Q: The target is the group-specific protein from Bacillus weihaiensis, possibly just one domain of it: MSVDSVKHEIFTVMSLDKLSEYERVRKLDKLLNRKKHFHCPNTHKCLQEIKVELKSYIHNDEYEFGELQEKIGQILI

The starting antibody Fv, numbered sequentially along each chain, is: VH: QVQLVQSGAEVVKPGASVKVSCKASGYTFTKYSYHWVRQAPGQGLEWIGSINAGNGETNYAQKFQGRATLTVDTSISTAYMELSRLRSDDTAVYYCTRSHIELNGYLDVWGKGTTVTVSS VL: DIVMTQTPLSLSVTPGQPASISCKSSQSLTSKKGKIYLSWYLQKPGQSPQSLIYKGLFDASGVPDRFSGSGSGTDFTLKISRVEAEDVGVYYCGQDIQLPYTFGSGTKVEIK

A model of the two together, with the target as the first chain:
């Protein structure tokens, strides 16, 4: 599975506007749990950094969805 | 090999105190809070309190305020619960469990429990 | 204190069939930001509790896909899509939106 295909799946989930922000995060968490660990070639980052941000968002009431979107975008560049 | 290893079973008389230990291994002890939850025979779960191993902050259920004392010893990665003025209805299994300081309330790893029996 | 009410108190299930457990709280477990402060635990016979679902919807590490949490506000459900023999035990919901943390009375799941 290509890095671009994985990035597309992630952005697609984050854009499911018929779901609440919390449900989008749930879907993304399930997606990442199913994927093999990929090295992120352009930034030398990996899906594990995104999983850390999801945990922070889920557990920190002050972490806003917009902040999560921005962080995910930066990790995937 | 993240685990919480609790001290052995205790049989004590009414009016006495008991101190239960919970030794952590496989992770950074001070990044977690340690919660104590008890289960009387045939009953459900009852939260006693918690201690933040990073800063020493404690919280107690009102029912246990003044009887329970939670401490940590970071040099040996161990959390303690002391319960004083024991009564027969304090007979229970006492569990330690952890939550990450940043993840509050997610009790992801549990000790195997310490049986405390209060008998006259 | 937030009262947590579980139904049913016990459940006897044919292997391979679905099961559903309800948890209702006396106060909302959903924050103003929409985040949920409800967990589900399984205590297998003779064992300590283990986390199944946290923050209402999210699977704990190593939990099979057949377990799912749903709900918001005061009404929550744990579903097991196909019950297996290893799923036997007592299921507890627990809240962490306010102190003291409180748990439901438990739902015993058996295989018939």

A: However plausible they seem, all the structures and binding effects here are predicted, not measured.

Q: VL Lys55 lies against target Ile58 and His59, and its backbone hydrogen-bonds to target Tyr22. Can you tell me whether serine in its place improves affinity?

A: No, predicted affinity drops, and no reliable binding pose emerges. Serine is probably too short to cover Ile58 and His59 as lysine does.

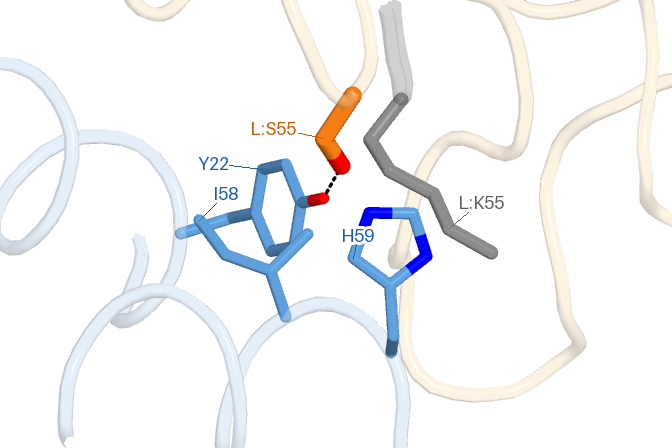
Serine in place of VL Lys55 beside target Tyr22, Ile58 and His59, with the old side chain gray, the new one orange and target residues blue. Each close-up shows one of several predicted models, with close polar atoms joined by dashes; the discussion ignores those that don't recur across predictions.

Q: VH Glu102 only grazes target His59. Would you expect glycine in its place to loosen the hold?

A: No, the modelled hold is about the same. Glycine also grazes His59, so the glutamate side chain seems to contribute little. The starting design remains the current lead.

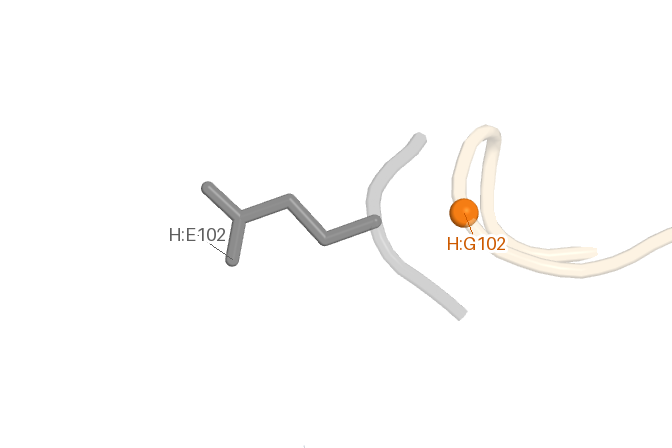
Glycine in place of VH Glu102, with no target residue close enough to draw.

Q: VL Leu57 rests against target Tyr22 and Arg26. Does glutamate in its place strengthen binding?

A: No, predicted binding gets weaker, and the pose is uncertain. Although glutamate could pair with arginine, this spot may need nonpolar contact with the tyrosine ring and the arginine's stem.

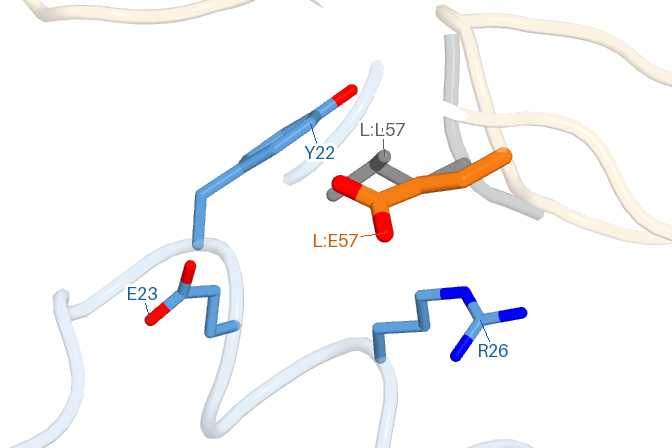
Glutamate in place of VL Leu57, with target Tyr22, Glu23 and Arg26.

Q: VL Phe58 touches target Tyr22, Val25, Arg26, Asp29 and Ile58. With tryptophan in its place, how well does the antibody bind?

A: Probably less well than before, with no dependable pose predicted. The larger double ring may not fit among these helical residues.

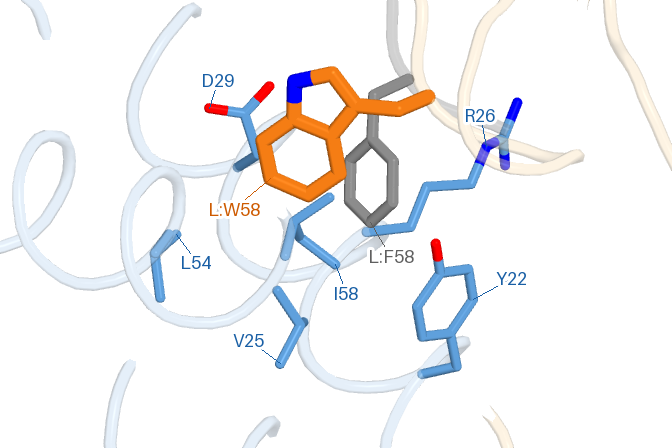
Tryptophan in place of VL Phe58, with target Tyr22, Val25, Arg26, Asp29, Leu54 and Ile58.

Q: Would glutamine in place of VL Phe58, on that same patch, be a step backward?

A: Yes, predicted binding worsens, and the model finds no convincing pose. A flexible, polar amide is likely a poor substitute for a ring against target Tyr22, Val25 and Ile58.

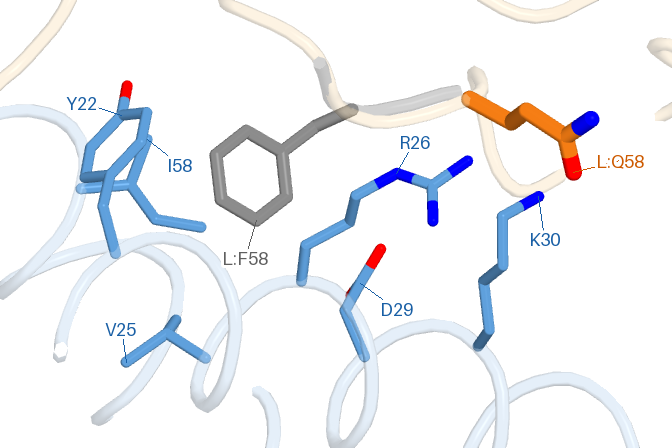
Glutamine in place of VL Phe58, laid onto the earlier design's pose, with target Tyr22, Val25, Arg26, Asp29, Lys30 and Ile58.

Q: VL Lys35 touches target Tyr22, Tyr57 and Asp61 and hydrogen-bonds to the target backbone at Tyr57, Asn60 and Tyr63. Does tyrosine in its place, together with tryptophan in place of VL Phe58, improve affinity?

A: No, computed affinity drops, and the pose is unresolved. Tyrosine is unlikely to reproduce lysine's hydrogen bonds, but the tryptophan is already unfavorable alone, so the tyrosine's own effect is unknown.

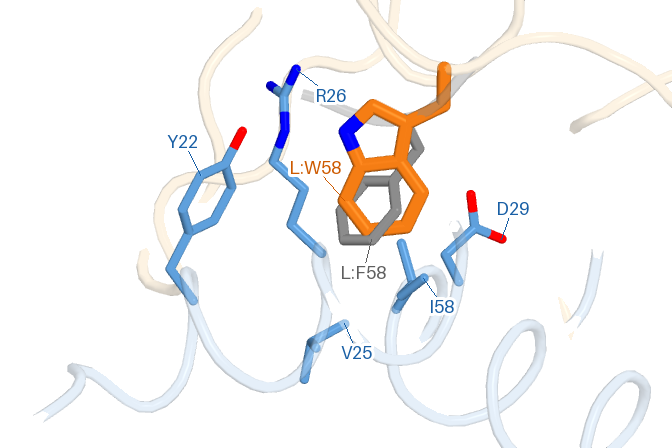
Tryptophan in place of VL Phe58, with target Tyr22, Val25, Arg26, Asp29 and Ile58.

Q: VL Gly34 just brushes target Tyr22. Would you expect tryptophan in its place to loosen the hold?

A: Yes, it is predicted to loosen, with no trustworthy pose. The loop may need glycine's flexibility or lack room for a large ring.

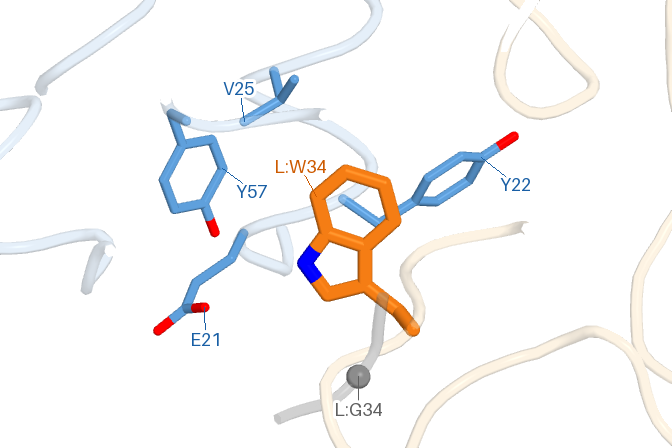
Tryptophan in place of VL Gly34, with target Glu21, Tyr22, Val25 and Tyr57.

Q: VL Tyr54, in the framework, leans on target His59. Does tryptophan in its place strengthen binding?

A: No, modelled binding gets weaker, and the antibody cannot be placed with confidence. The extra bulk may crowd His59.

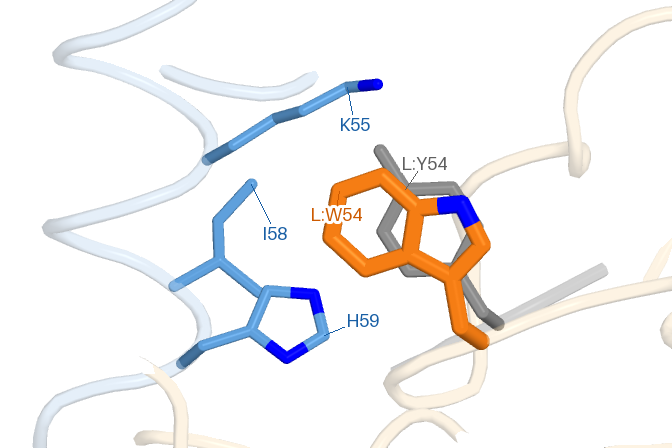
Tryptophan in place of VL Tyr54, with target Lys55, Ile58 and His59.

Q: VL Lys33 touches target Asp61 and forms salt bridges with target Glu62 and Glu64. With arginine in its place, how well does the antibody bind?

A: Probably about as well as before. In the model, arginine keeps both salt bridges and adds a hydrogen bond to the Asp61 backbone. Either positive side chain seems to suit this acidic loop. The starting design is still the current lead.

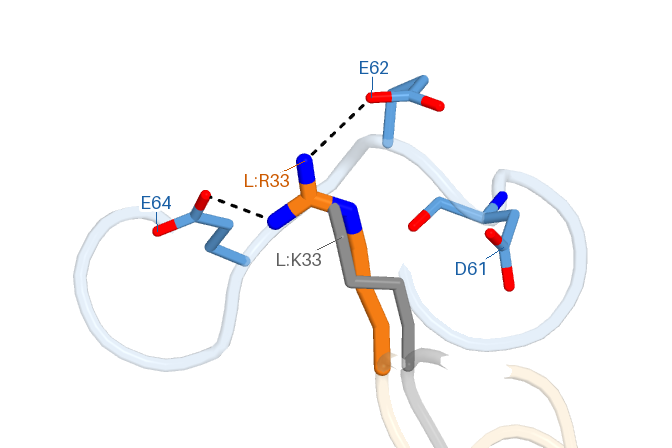
Arginine in place of VL Lys33, with target Asp61, Glu62 and Glu64.

Q: VH Leu103, in CDR-H3, contacts target Lys55 and His59. Would glutamine in its place be a step backward?

A: No, it is a large predicted step forward, and this design becomes the current lead. Glutamine touches only His59, and VH Tyr106 loses its contact with that residue, so the contacts do not explain the gain. A polar side chain may simply suit these polar surroundings better.

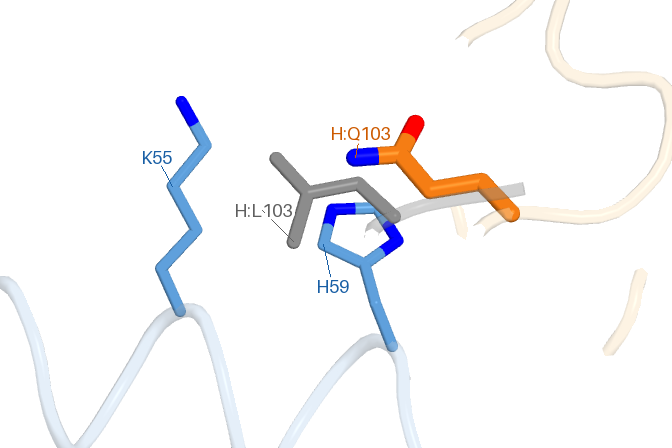
Glutamine in place of VH Leu103, with target Lys55 and His59.

Q: VL Asp59 forms a salt bridge with target Lys30. Can you tell me whether proline in its place improves on the current lead's affinity?

A: No, predicted affinity drops sharply, and no clear pose remains. Proline removes the charge and constrains the backbone, and either could be responsible.

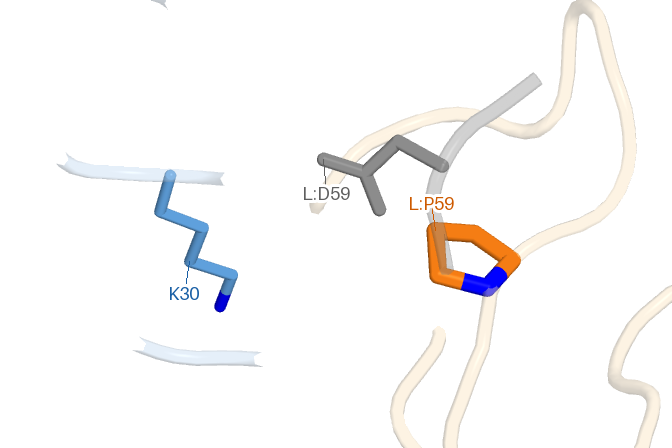
Proline in place of VL Asp59, with target Lys30.

Q: In the current lead, VL Leu57 touches target Tyr22, Glu23 and Arg26. Would you expect lysine in its place to loosen the hold?

A: Yes, the computed hold loosens greatly, and the pose is in doubt. Lysine may be repelled by Arg26, but since glutamate also fares poorly, losing the nonpolar fit is the likelier shared cause.

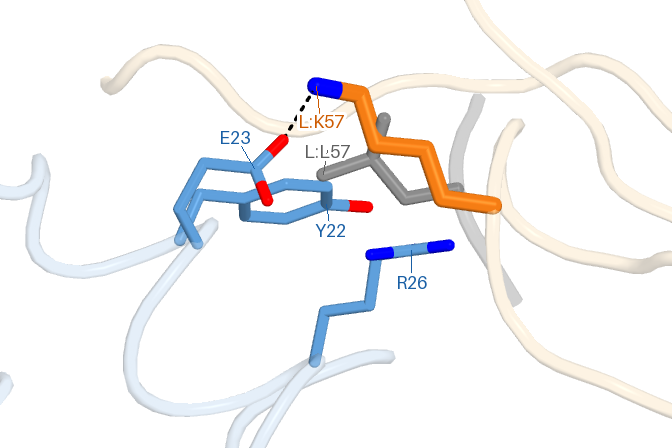
Lysine in place of VL Leu57, with target Tyr22, Glu23 and Arg26.

Q: VL Ser31 hydrogen-bonds to target Asp61. Does arginine in its place, together with isoleucine in place of VL Leu57 on that same helix patch, strengthen binding?

A: Yes, predicted binding strengthens, and both replacements join the current lead. Arginine forms a salt bridge with Asp61. Isoleucine keeps leucine's contacts and adds a hydrogen bond from its backbone to target Arg26. New salt bridges link VL Asp59 to Arg26 and VL Asp65 to target Lys30, while VL Lys35 loses some contact with the acidic loop. Better charge pairing may explain the gain, but neither replacement can be credited alone.

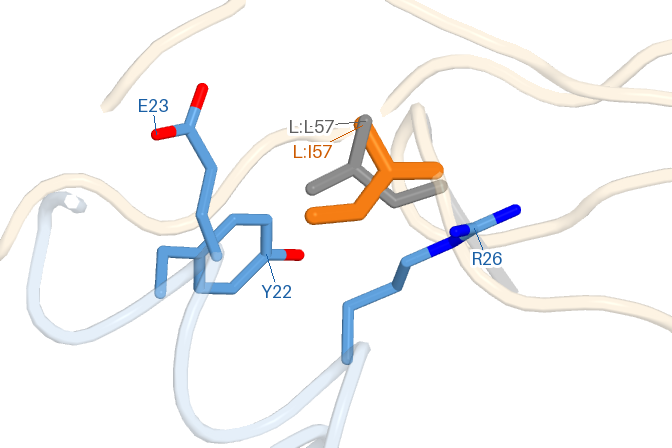
Isoleucine in place of VL Leu57, with target Tyr22, Glu23 and Arg26.

Q: VL Ile36 sits against target Tyr22 and hydrogen-bonds to it through its backbone. With leucine in its place, how well does the antibody bind?

A: Probably about as well as before. Both modelled interactions persist, though VL Asp59 loses its salt bridge to target Arg26. Either nonpolar shape seems to serve, and the current lead keeps isoleucine.

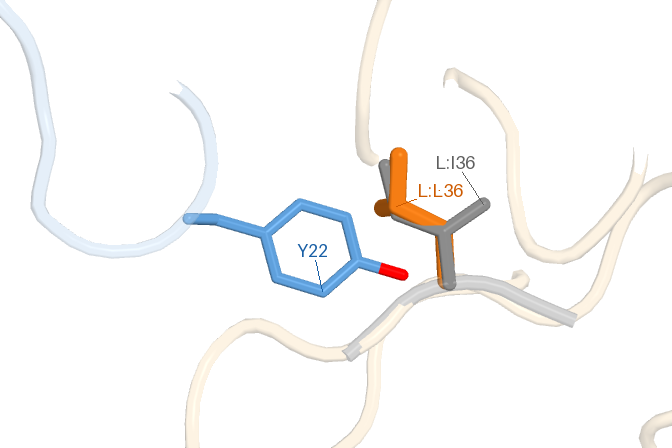
Leucine in place of VL Ile36, with target Tyr22.

Q: VL Tyr37 touches and hydrogen-bonds to target Asp61. Would histidine in its place be a step backward?

A: No, it is a predicted step forward, and histidine enters the current lead. It keeps the hydrogen bond with less contact. VL Lys35 regains its contact with Asp61 and VH Tyr106 with target His59, although VL Lys55 loses a hydrogen bond to the target Ile58 backbone. The smaller ring may leave its neighbors more room around Asp61.

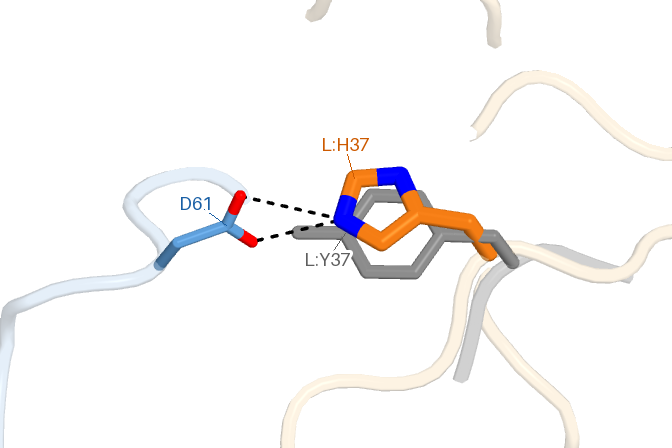
Histidine in place of VL Tyr37, with target Asp61.

Q: VL Ile57 contacts target Tyr22, Glu23 and Arg26, with a backbone hydrogen bond to Arg26. Does valine in its place improve affinity?

A: No, predicted affinity drops steeply. Valine keeps the hydrogen bond and touches Tyr22 and Arg26, but no longer reaches Glu23. The salt bridges from VL Asp59 to Arg26 and VL Asp65 to target Lys30 disappear, as does the contact of VH Tyr106 with target His59. One carbon fewer may be enough to shift how the antibody sits, so size seems to matter along with nonpolar character.

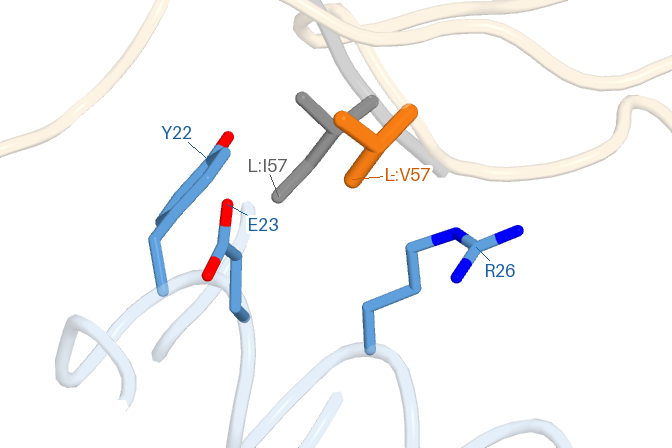
Valine in place of VL Ile57, with target Tyr22, Glu23 and Arg26.

Q: VL Phe58 now lies against target Tyr22, Val25, Arg26 and Ile58. Would you expect valine in its place to loosen the hold?

A: Yes, the predicted hold loosens greatly, leaving no credible pose. Valine is nonpolar but probably too small to span the patch. Taken with tryptophan and glutamine, this suggests a site closely matched to phenylalanine.

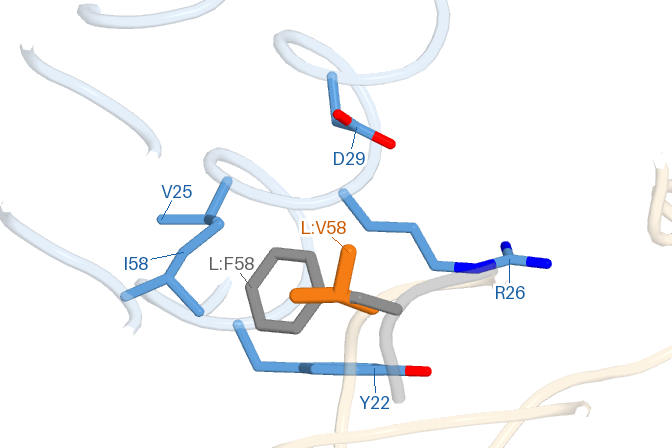
Valine in place of VL Phe58, with target Tyr22, Val25, Arg26, Asp29 and Ile58.

Q: Which design is best overall?

A: The one with glutamine in place of VH Leu103, arginine in place of VL Ser31, histidine in place of VL Tyr37 and isoleucine in place of VL Leu57. It is predicted to bind far better than the start, with a confidently modelled interface. Its sequence is: VH: QVQLVQSGAEVVKPGASVKVSCKASGYTFTKYSYHWVRQAPGQGLEWIGSINAGNGETNYAQKFQGRATLTVDTSISTAYMELSRLRSDDTAVYYCTRSHIEQNGYLDVWGKGTTVTVSS VL: DIVMTQTPLSLSVTPGQPASISCKSSQSLTRKKGKIHLSWYLQKPGQSPQSLIYKGIFDASGVPDRFSGSGSGTDFTLKISRVEAEDVGVYYCGQDIQLPYTFGSGTKVEIK

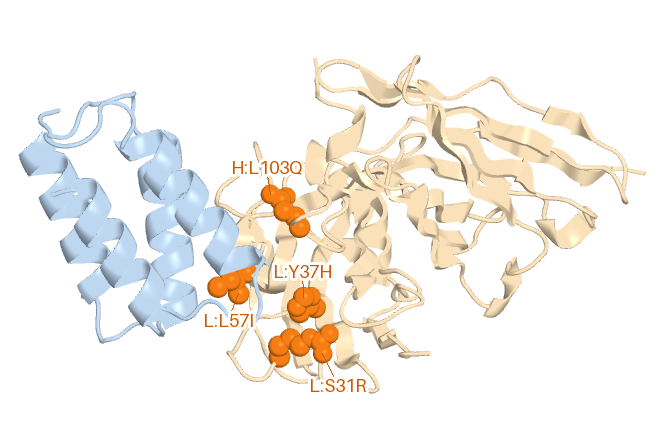
The whole final complex, with the target pale blue, the binder pale orange and side chains that differ from the start as orange spheres.

Q: What does this target want from a binder?

A: The predictions favor an interface carried mostly by VL. The target's helical patch around Tyr22, Val25, Arg26 and Ile58 takes closely fitted nonpolar side chains: VL Phe58, VL Ile57, and isoleucine or leucine at VL position 36. Beside it, VL Asp59 and Asp65 supply negative charge for target Arg26 and Lys30.

The target's acidic loop, Asp61 to Glu64, is met by positive and hydrogen-bonding groups: VL Arg31, Lys35 and His37, with lysine or arginine at VL position 33. Around target His59, the predictions favor VL Tyr54, the long VL Lys55 and polar VH Gln103.

They disfavor tryptophan at VL positions 34, 54 and 58, serine at 55, a charged or smaller side chain at 57, glutamine or valine at 58, and proline at 59.